User: The target is a DUF2288 domain-containing protein from Burkholderiales.

Target sequence: MSKLQLTATDILRSRLNQETARLPFAELFRHFAAGSVVLVADGLDLVEVAVQFSQDNKTQVAQWMESGKIARASDQDAQKWVDQAQELWAVVVSPWVLVQENKASA

Starting nanobody, numbered sequentially rather than by an antibody scheme: QVQLVETGGGLVQPGGSLKLSCAASGSISSLSLMGWYRQAPGKQRELVATMLRGGAIESEDSVKGRFTISRDNAKNTVYLQMNSLKPEDTAVYYCNALLRSDTLIDYWGQGTQVTVSS

Predicted structure:
Amino acid sequence: MSKLQLTATDILRSRLNQETARLPFAELFRHFAAGSVVLVADGLDLVEVAVQFSQDNKTQVAQWMESGKIARASDQDAQKWVDQAQELWAVVVSPWVLVQENKASA
Amino acid sequence: QVQLVETGGGLVQPGGSLKLSCAASGSISSLSLMGWYRQAPGKQRELVATMLRGGAIESEDSVKGRFTISRDNAKNTVYLQMNSLKPEDTAVYYCNALLRSDTLIDYWGQGTQVTVSS
Repeated sequence: MSKLQLTATDILRSRLNQETARLPFAELFRHFAAGSVVLVADGLDLVEVAVQFSQDNKTQVAQWMESGKIARASDQDAQKWVDQAQELWAVVVSPWVLVQENKASA
Repeated sequence: QVQLVETGGGLVQPGGSLKLSCAASGSISSLSLMGWYRQAPGKQRELVATMLRGGAIESEDSVKGRFTISRDNAKNTVYLQMNSLKPEDTAVYYCNALLRSDTLIDYWGQGTQVTVSS
């Protein structure tokens, strides 16, 4: 694997990390309504999931979906987040908004 | 593909009430979000209240306790019950709907004027 290929992925990871923010779910209400919000389980690194979405790694994404480690947010999720005035960690990989309730420890 | 028709606006005295209604027609099988925005003269359009098909509600703090959003999914109609109206509630009220799709497609009504004046 060339140093250029590793450098490109490192740049992408750094950009997605910088673009990750903690937002109230209220700011994501319309994205949820459109079906664009994807919930990432606490055991995964949100930024690494965003890297795989950005690189269109359909195999990895399908494996996470099948195992339940990521899923489109449910109506029950949305209701809980509204009721709790929940803040979520969020990163956009258009058209998706990837969210996580508890960001993994650095 | 989706048309929204608002009714119920008008002139009302402070402390009064109005009920807004918005009916959706057309290609409506995938409607997910319906709600209300308002725009006062010289101001930007702002959220008033909006409701998911599943029942979750988001509303502006200044109207909580006074305005109640409700939705009849069978009629594809959203309502806004406005109580204890104040002069600062004077605005054009717009119905908004969003379809569940891979693209964010908003539909807007023509707006209905609400004027709160003594």

Reply: All structures and binding effects here are computed predictions, untested by experiment.

User: The first step is G to R at position 54, in the nanobody's CDR2, where glycine grazes target D75. Does it strengthen predicted binding?

Reply: No, predicted binding gets weaker. The variant has no reliable pose, so its contacts are unknown. Arginine may be too bulky here, or the loop may need glycine's flexibility.

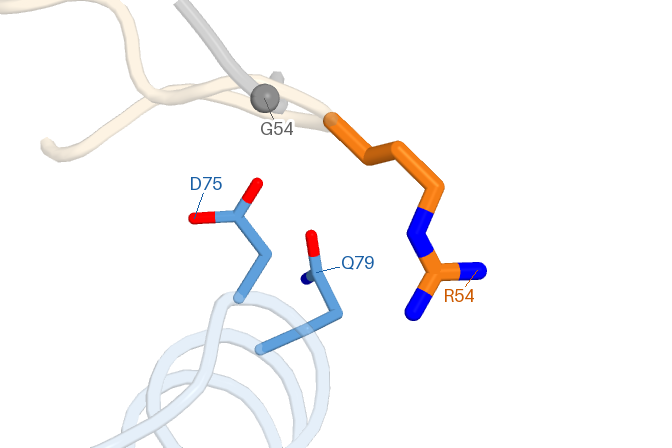
G to R at position 54, overlaid on the parent's pose near D75 and Q79, with the old residue gray, the new orange and target residues blue. Dashes in these pictures mark polar contacts in a single prediction; some don't hold up in repeat predictions, and the text doesn't count them.

User: Binder I57 lightly touches target F29 and V82. In which direction does I to M at position 57 push binding?

Reply: Nowhere; predicted binding stays put, and the parent stands. Methionine skims the same residues, suggesting a peripheral position. New contacts from binder A56 to target Q79 and binder L104 to target H31 bring no net gain.

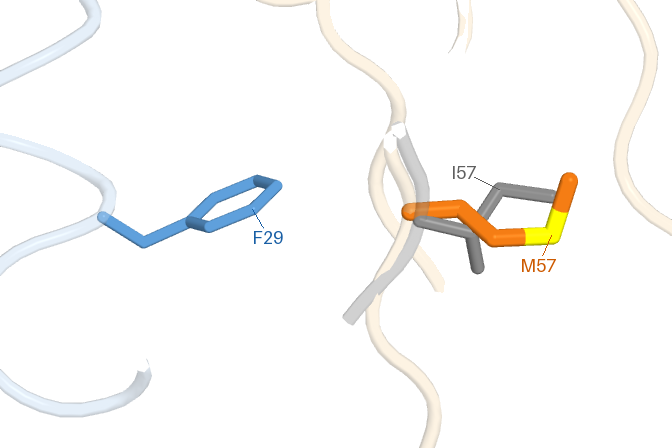
I to M at position 57, beside target F29.

User: In CDR3, D106 forms a salt bridge with target R30. How does D to W at position 106 fare against the parent?

Reply: About equally in the predictions, so it is not kept. Tryptophan only brushes target A33, and the pose shifts: binder S32 trades target A33 for D75, while binder L52 gains target D75 and A78. These contacts may offset the lost bridge.

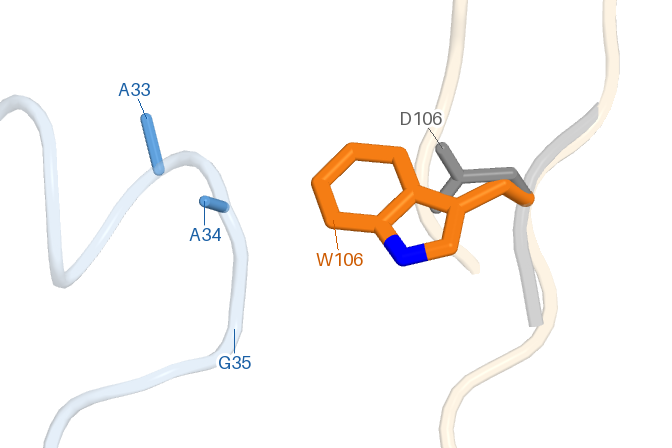
D to W at position 106, with the parent overlaid on the new pose, near target A33, A34 and G35.

User: Next come G to Q at position 54, E to S at position 58 and D to S at position 106. The old residues respectively graze target D75, rest against A26 and F29, and pair with R30. Is this variant expected to bind less well than the parent?

Reply: Yes, it is predicted to bind less well. No dependable pose emerges, and the blame cannot be assigned to any one substitution.

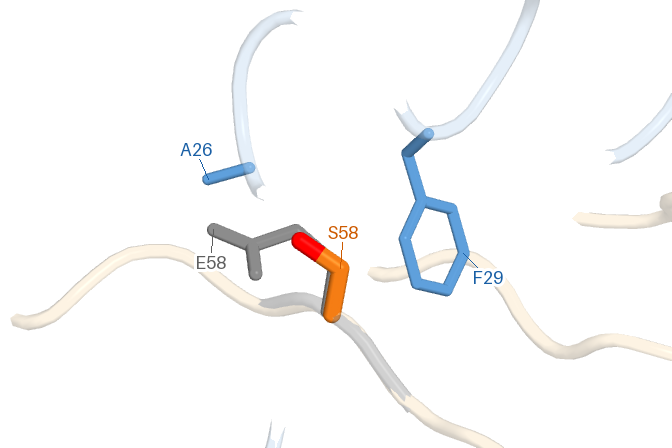
E to S at position 58, overlaid on the parent's pose near target A26 and F29.

User: Binder L52 nestles against target F29, F32 and A33. If I drop L to N at position 52, am I missing a better predicted binder?

Reply: No, drop it; predicted binding declines. The model cannot place this variant with confidence. A polar amide is probably a poor replacement for leucine on this hydrophobic patch.

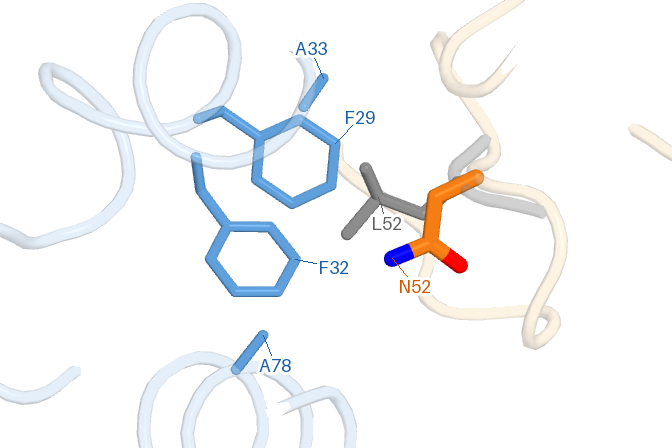
L to N at position 52, overlaid on the parent's pose near target F29, F32, A33 and A78.

User: In CDR1, L33 lies against target F29, R30 and A33. Does L to T at position 33 strengthen the modelled hold?

Reply: No, computed binding weakens, and the pose is uncertain. Threonine is shorter, more polar and branched near the backbone, so it probably covers this helical surface less well.

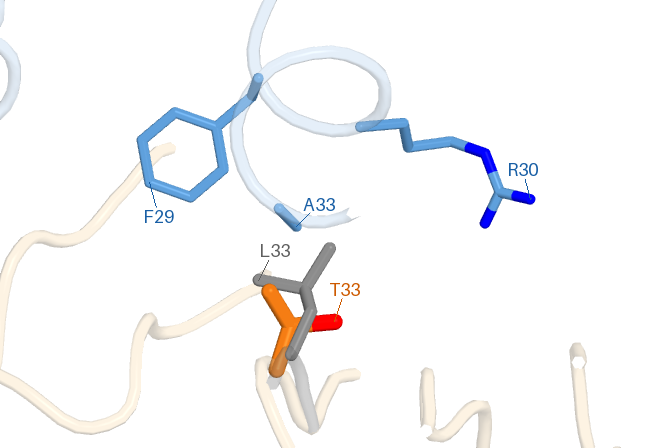
L to T at position 33, with target F29, R30 and A33.

User: Binder E58 rests against target A26 and F29. Which way does E to Q at position 58 push binding?

Reply: Sharply upward in the predictions, making this the new parent. Glutamine stays against F29 and hydrogen-bonds to the backbone of A26, although binder L33 loses target R30. The likely reason is that an amide can donate a hydrogen bond to a backbone carbonyl, which charged glutamate cannot. It also removes a charge beside an aromatic ring.

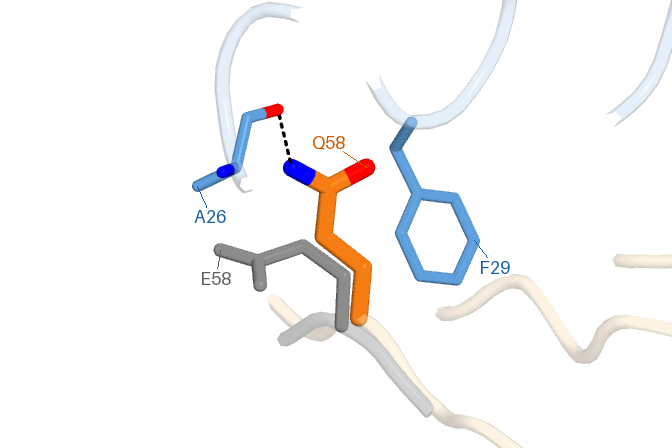
E to Q at position 58, with target A26 and F29.

User: Binder G54 now skims target D75 and Q79. How does G to Q at position 54 fare as a single substitution?

Reply: It is predicted to fare worse. Glutamine lies against D75 and hydrogen-bonds to it, but binder A56 loses target Q79. As with arginine, giving up glycine's compactness or flexibility may cost more than a side chain earns.

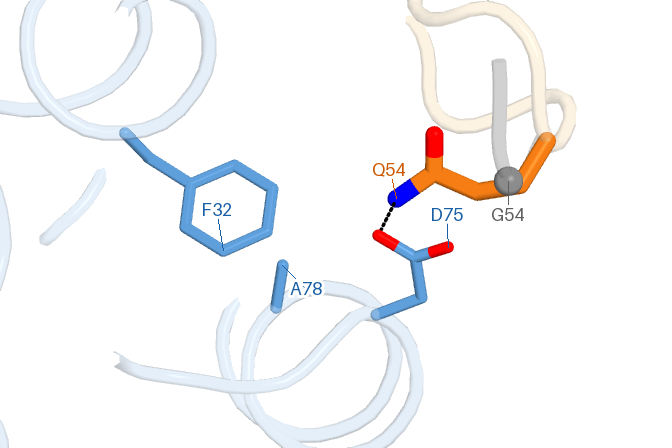
G to Q at position 54, with target F32, D75 and A78.

User: In CDR3, L99 makes no consistent target contact. Would one expect L to R at position 99 to bind less well?

Reply: No, better binding is expected, and this becomes the parent. Arginine makes no consistent contact either. Binder R100 is no longer close to the similarly charged target R72, so repulsion may ease, but the contacts offer no direct explanation.

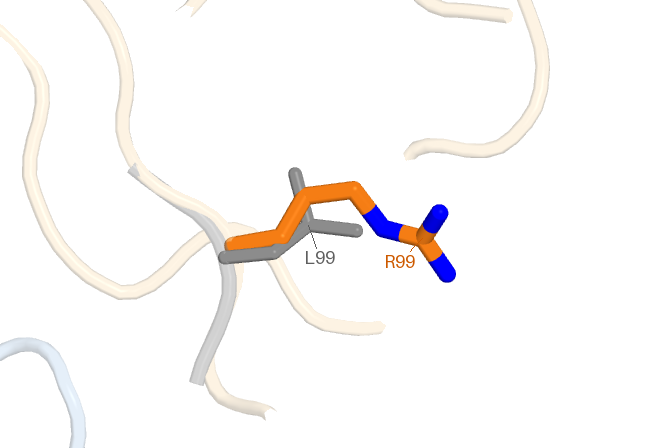
L to R at position 99, with no target residue close enough to show.

User: In CDR1, L31 also lacks a lasting contact. Would skipping L to F at position 31 mean missing a better predicted binder?

Reply: No, modelled binding is about the same, so the parent stays. Phenylalanine does not engage the target either, which probably explains the tolerance.

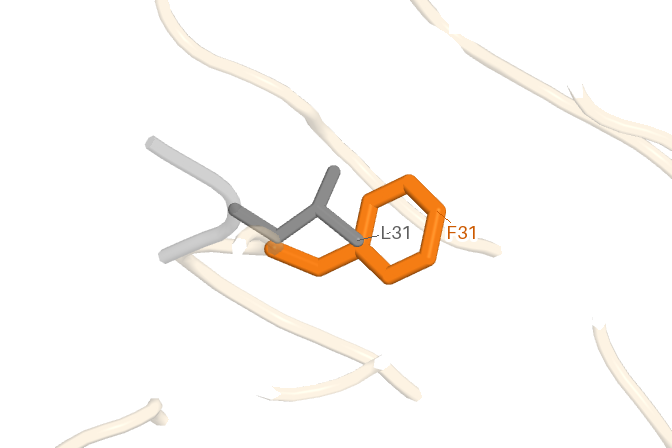
L to F at position 31, with no target residue near enough to draw.

User: Binder L33 now touches target F29 and A33. Does L to I at position 33 strengthen computed binding?

Reply: No, predicted binding gets far weaker. Isoleucine keeps F29 but loses A33. Like threonine, it branches next to the backbone, which suggests that this site needs leucine's shape as well as its hydrophobicity.

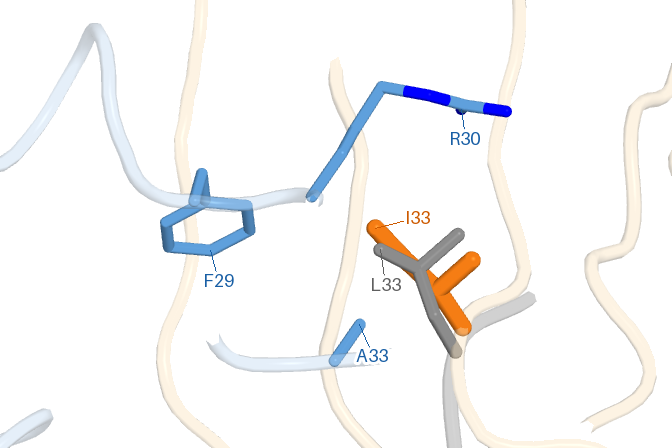
L to I at position 33, with target F29, R30 and A33.

User: This step combines L to Y at position 33, A to L at position 56 and L to A at position 104. Binder L33 touches target F29 and A33, binder A56 touches F29 and Q79, and binder L104 touches A34. Where does binding go?

Reply: Steeply downward in the predictions, with no trustworthy pose. Larger side chains may crowd target F29 while alanine gives up packing, but these effects cannot be separated.

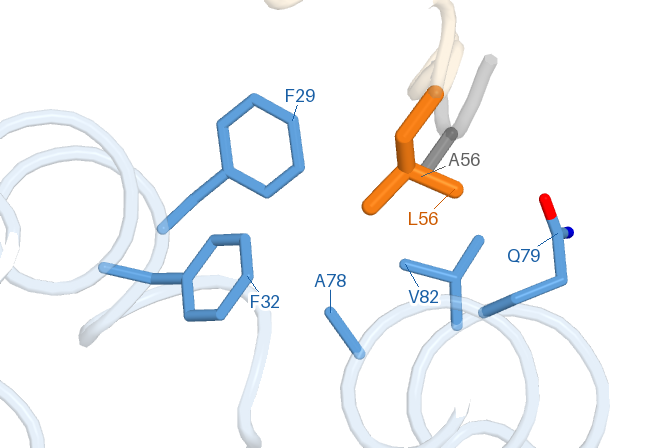
A to L at position 56, with target F29, F32, A78, Q79 and V82.

User: In CDR3, D102 just brushes target R72. How does D to G at position 102 compare with the parent?

Reply: It is predicted to fare better and is carried forward. The glycine backbone hydrogen-bonds to target S36 and the backbone of A34, which binder S101 also bonds to. Binder L104 moves from target A34 to R30, and binder N96 loses its bond to R30. Glycine plausibly lets CDR3 bend closer to the target backbone.

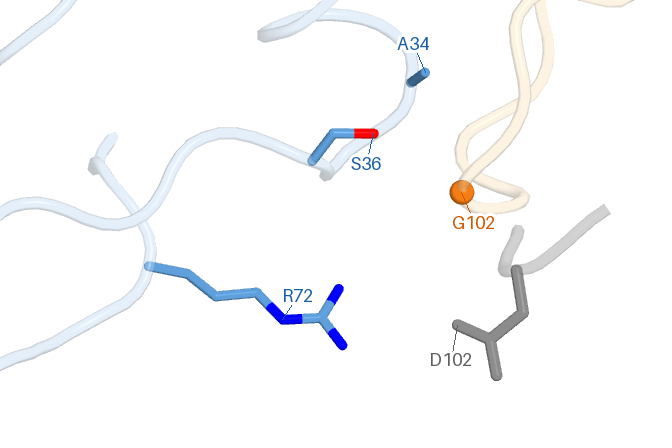
D to G at position 102, with target A34, S36 and R72.

User: Now take L to F at position 31, R to E at position 100 and L to S at position 104. Binder L31 has no stable contact, R100 lies against target G35 near R72, and binder L104 covers target R30 and H31. Would this variant be expected to bind less well?

Reply: No, comparable binding is predicted, and the parent remains. E100 rests on target A34 and G35, while S104 only grazes A34. Binder Y37 and N96 gain hydrogen bonds to target R30, but the backbone bonds from binder S101 and G102 disappear. Gains and losses may cancel.

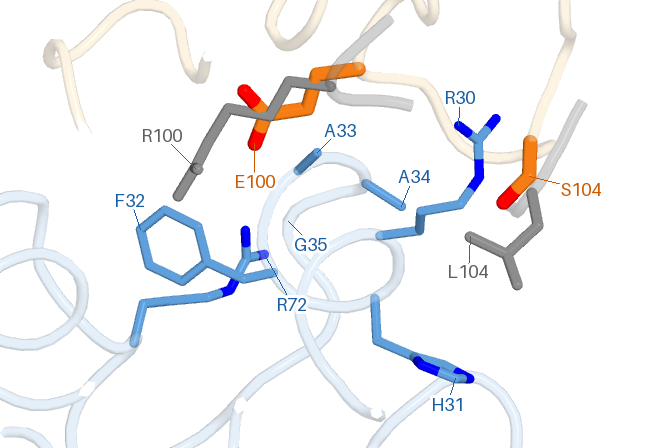
R to E at position 100 and L to S at position 104, with target R30 through G35 and R72.

User: Another combination is L to F at position 31, R to K at position 99 and R to E at position 100. Binder L31 sits clear, R99 skims target A33 and A34, and binder R100 meets target G35 near R72. Would dropping it mean missing a better predicted binder?

Reply: Yes, keep it; predicted binding improves, making it the parent. F31 and K99 behave like their predecessors, while E100 keeps G35 and forms a salt bridge with R72. Binder N96 regains target R30. Turning repulsion into attraction is a plausible reason, though this step isolates no single substitution.

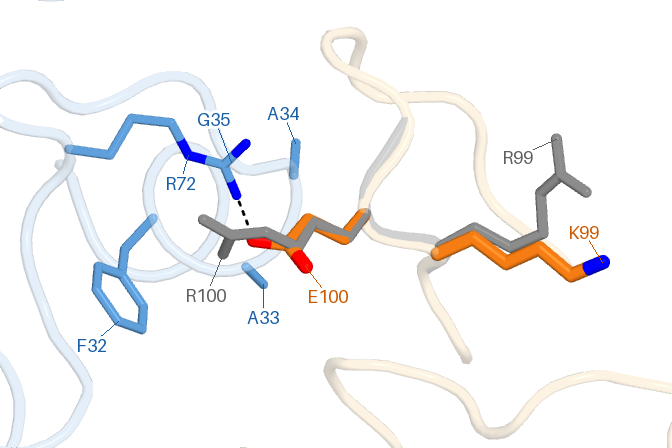
R to E at position 100 and R to K at position 99, with target F32, A33, A34, G35 and R72.

User: Binder E100 touches target G35 and pairs with R72. Does E to F at position 100 tighten the predicted hold?

Reply: No, computed binding gets far weaker. Phenylalanine settles on target A34 and cannot form the salt bridge, and binder S101 and G102 lose their backbone bonds to A34. The charge pair may help hold the whole loop in place.

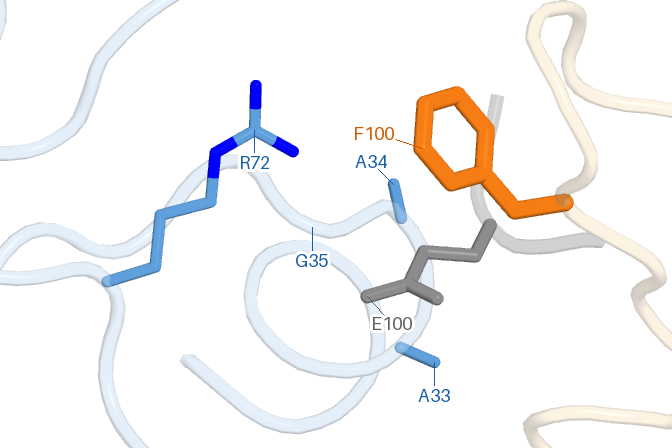
E to F at position 100, with target A33, A34, G35 and R72.

User: In CDR1, S32 sits against target A33 and hydrogen-bonds to its backbone. In which direction does S to V at position 32 push binding?

Reply: Far downward, according to the predictions. Valine still touches A33 but has no hydroxyl for the bond. Binder N96 also loses target R30, and binder E100 loses target G35 and R72, suggesting that serine helps position the wider interface.

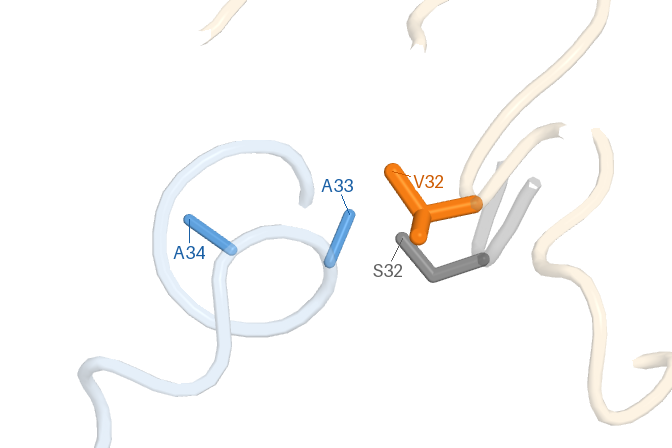
S to V at position 32, with target A33 and A34.

User: Which design comes out best overall?

Reply: The one carrying F31, Q58, K99, E100 and G102. It is predicted to bind far better than the starting nanobody, with a confidently modelled interface.

Its sequence: QVQLVETGGGLVQPGGSLKLSCAASGSISSFSLMGWYRQAPGKQRELVATMLRGGAIQSEDSVKGRFTISRDNAKNTVYLQMNSLKPEDTAVYYCNALKESGTLIDYWGQGTQVTVSS

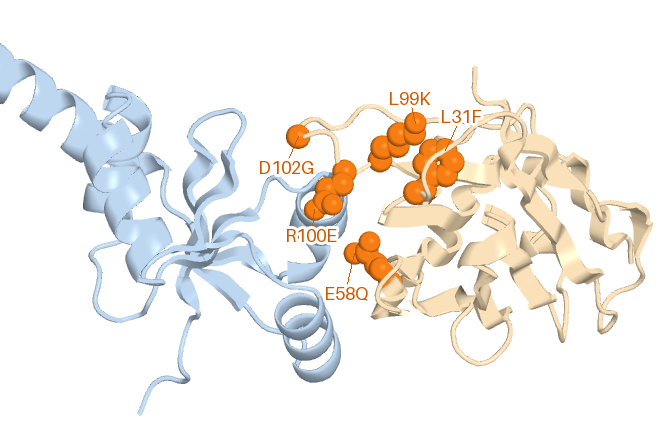
The whole final complex, with the target pale blue, the binder pale orange and side chains that differ from the start as orange spheres.

User: What does this target want from a binder?

Reply: The predictions favor well-fitted hydrophobic cover for target F29, F32 and A33, supplied by binder L33 and L52. Around that patch, they favor hydrogen bonds to the target backbone: binder Q58 to A26, binder S32 to A33, and the backbone of binder S101 and G102 to A34. An acidic side chain at 100 suits target R72. Binder N96, L98, L104 and D106 surround target R30, although the D106 salt bridge appears replaceable.

They argue against threonine or isoleucine at 33, a polar residue like asparagine at 52, long side chains at 54, and hydrophobic replacements that remove the hydroxyl at 32 or the charge at 100.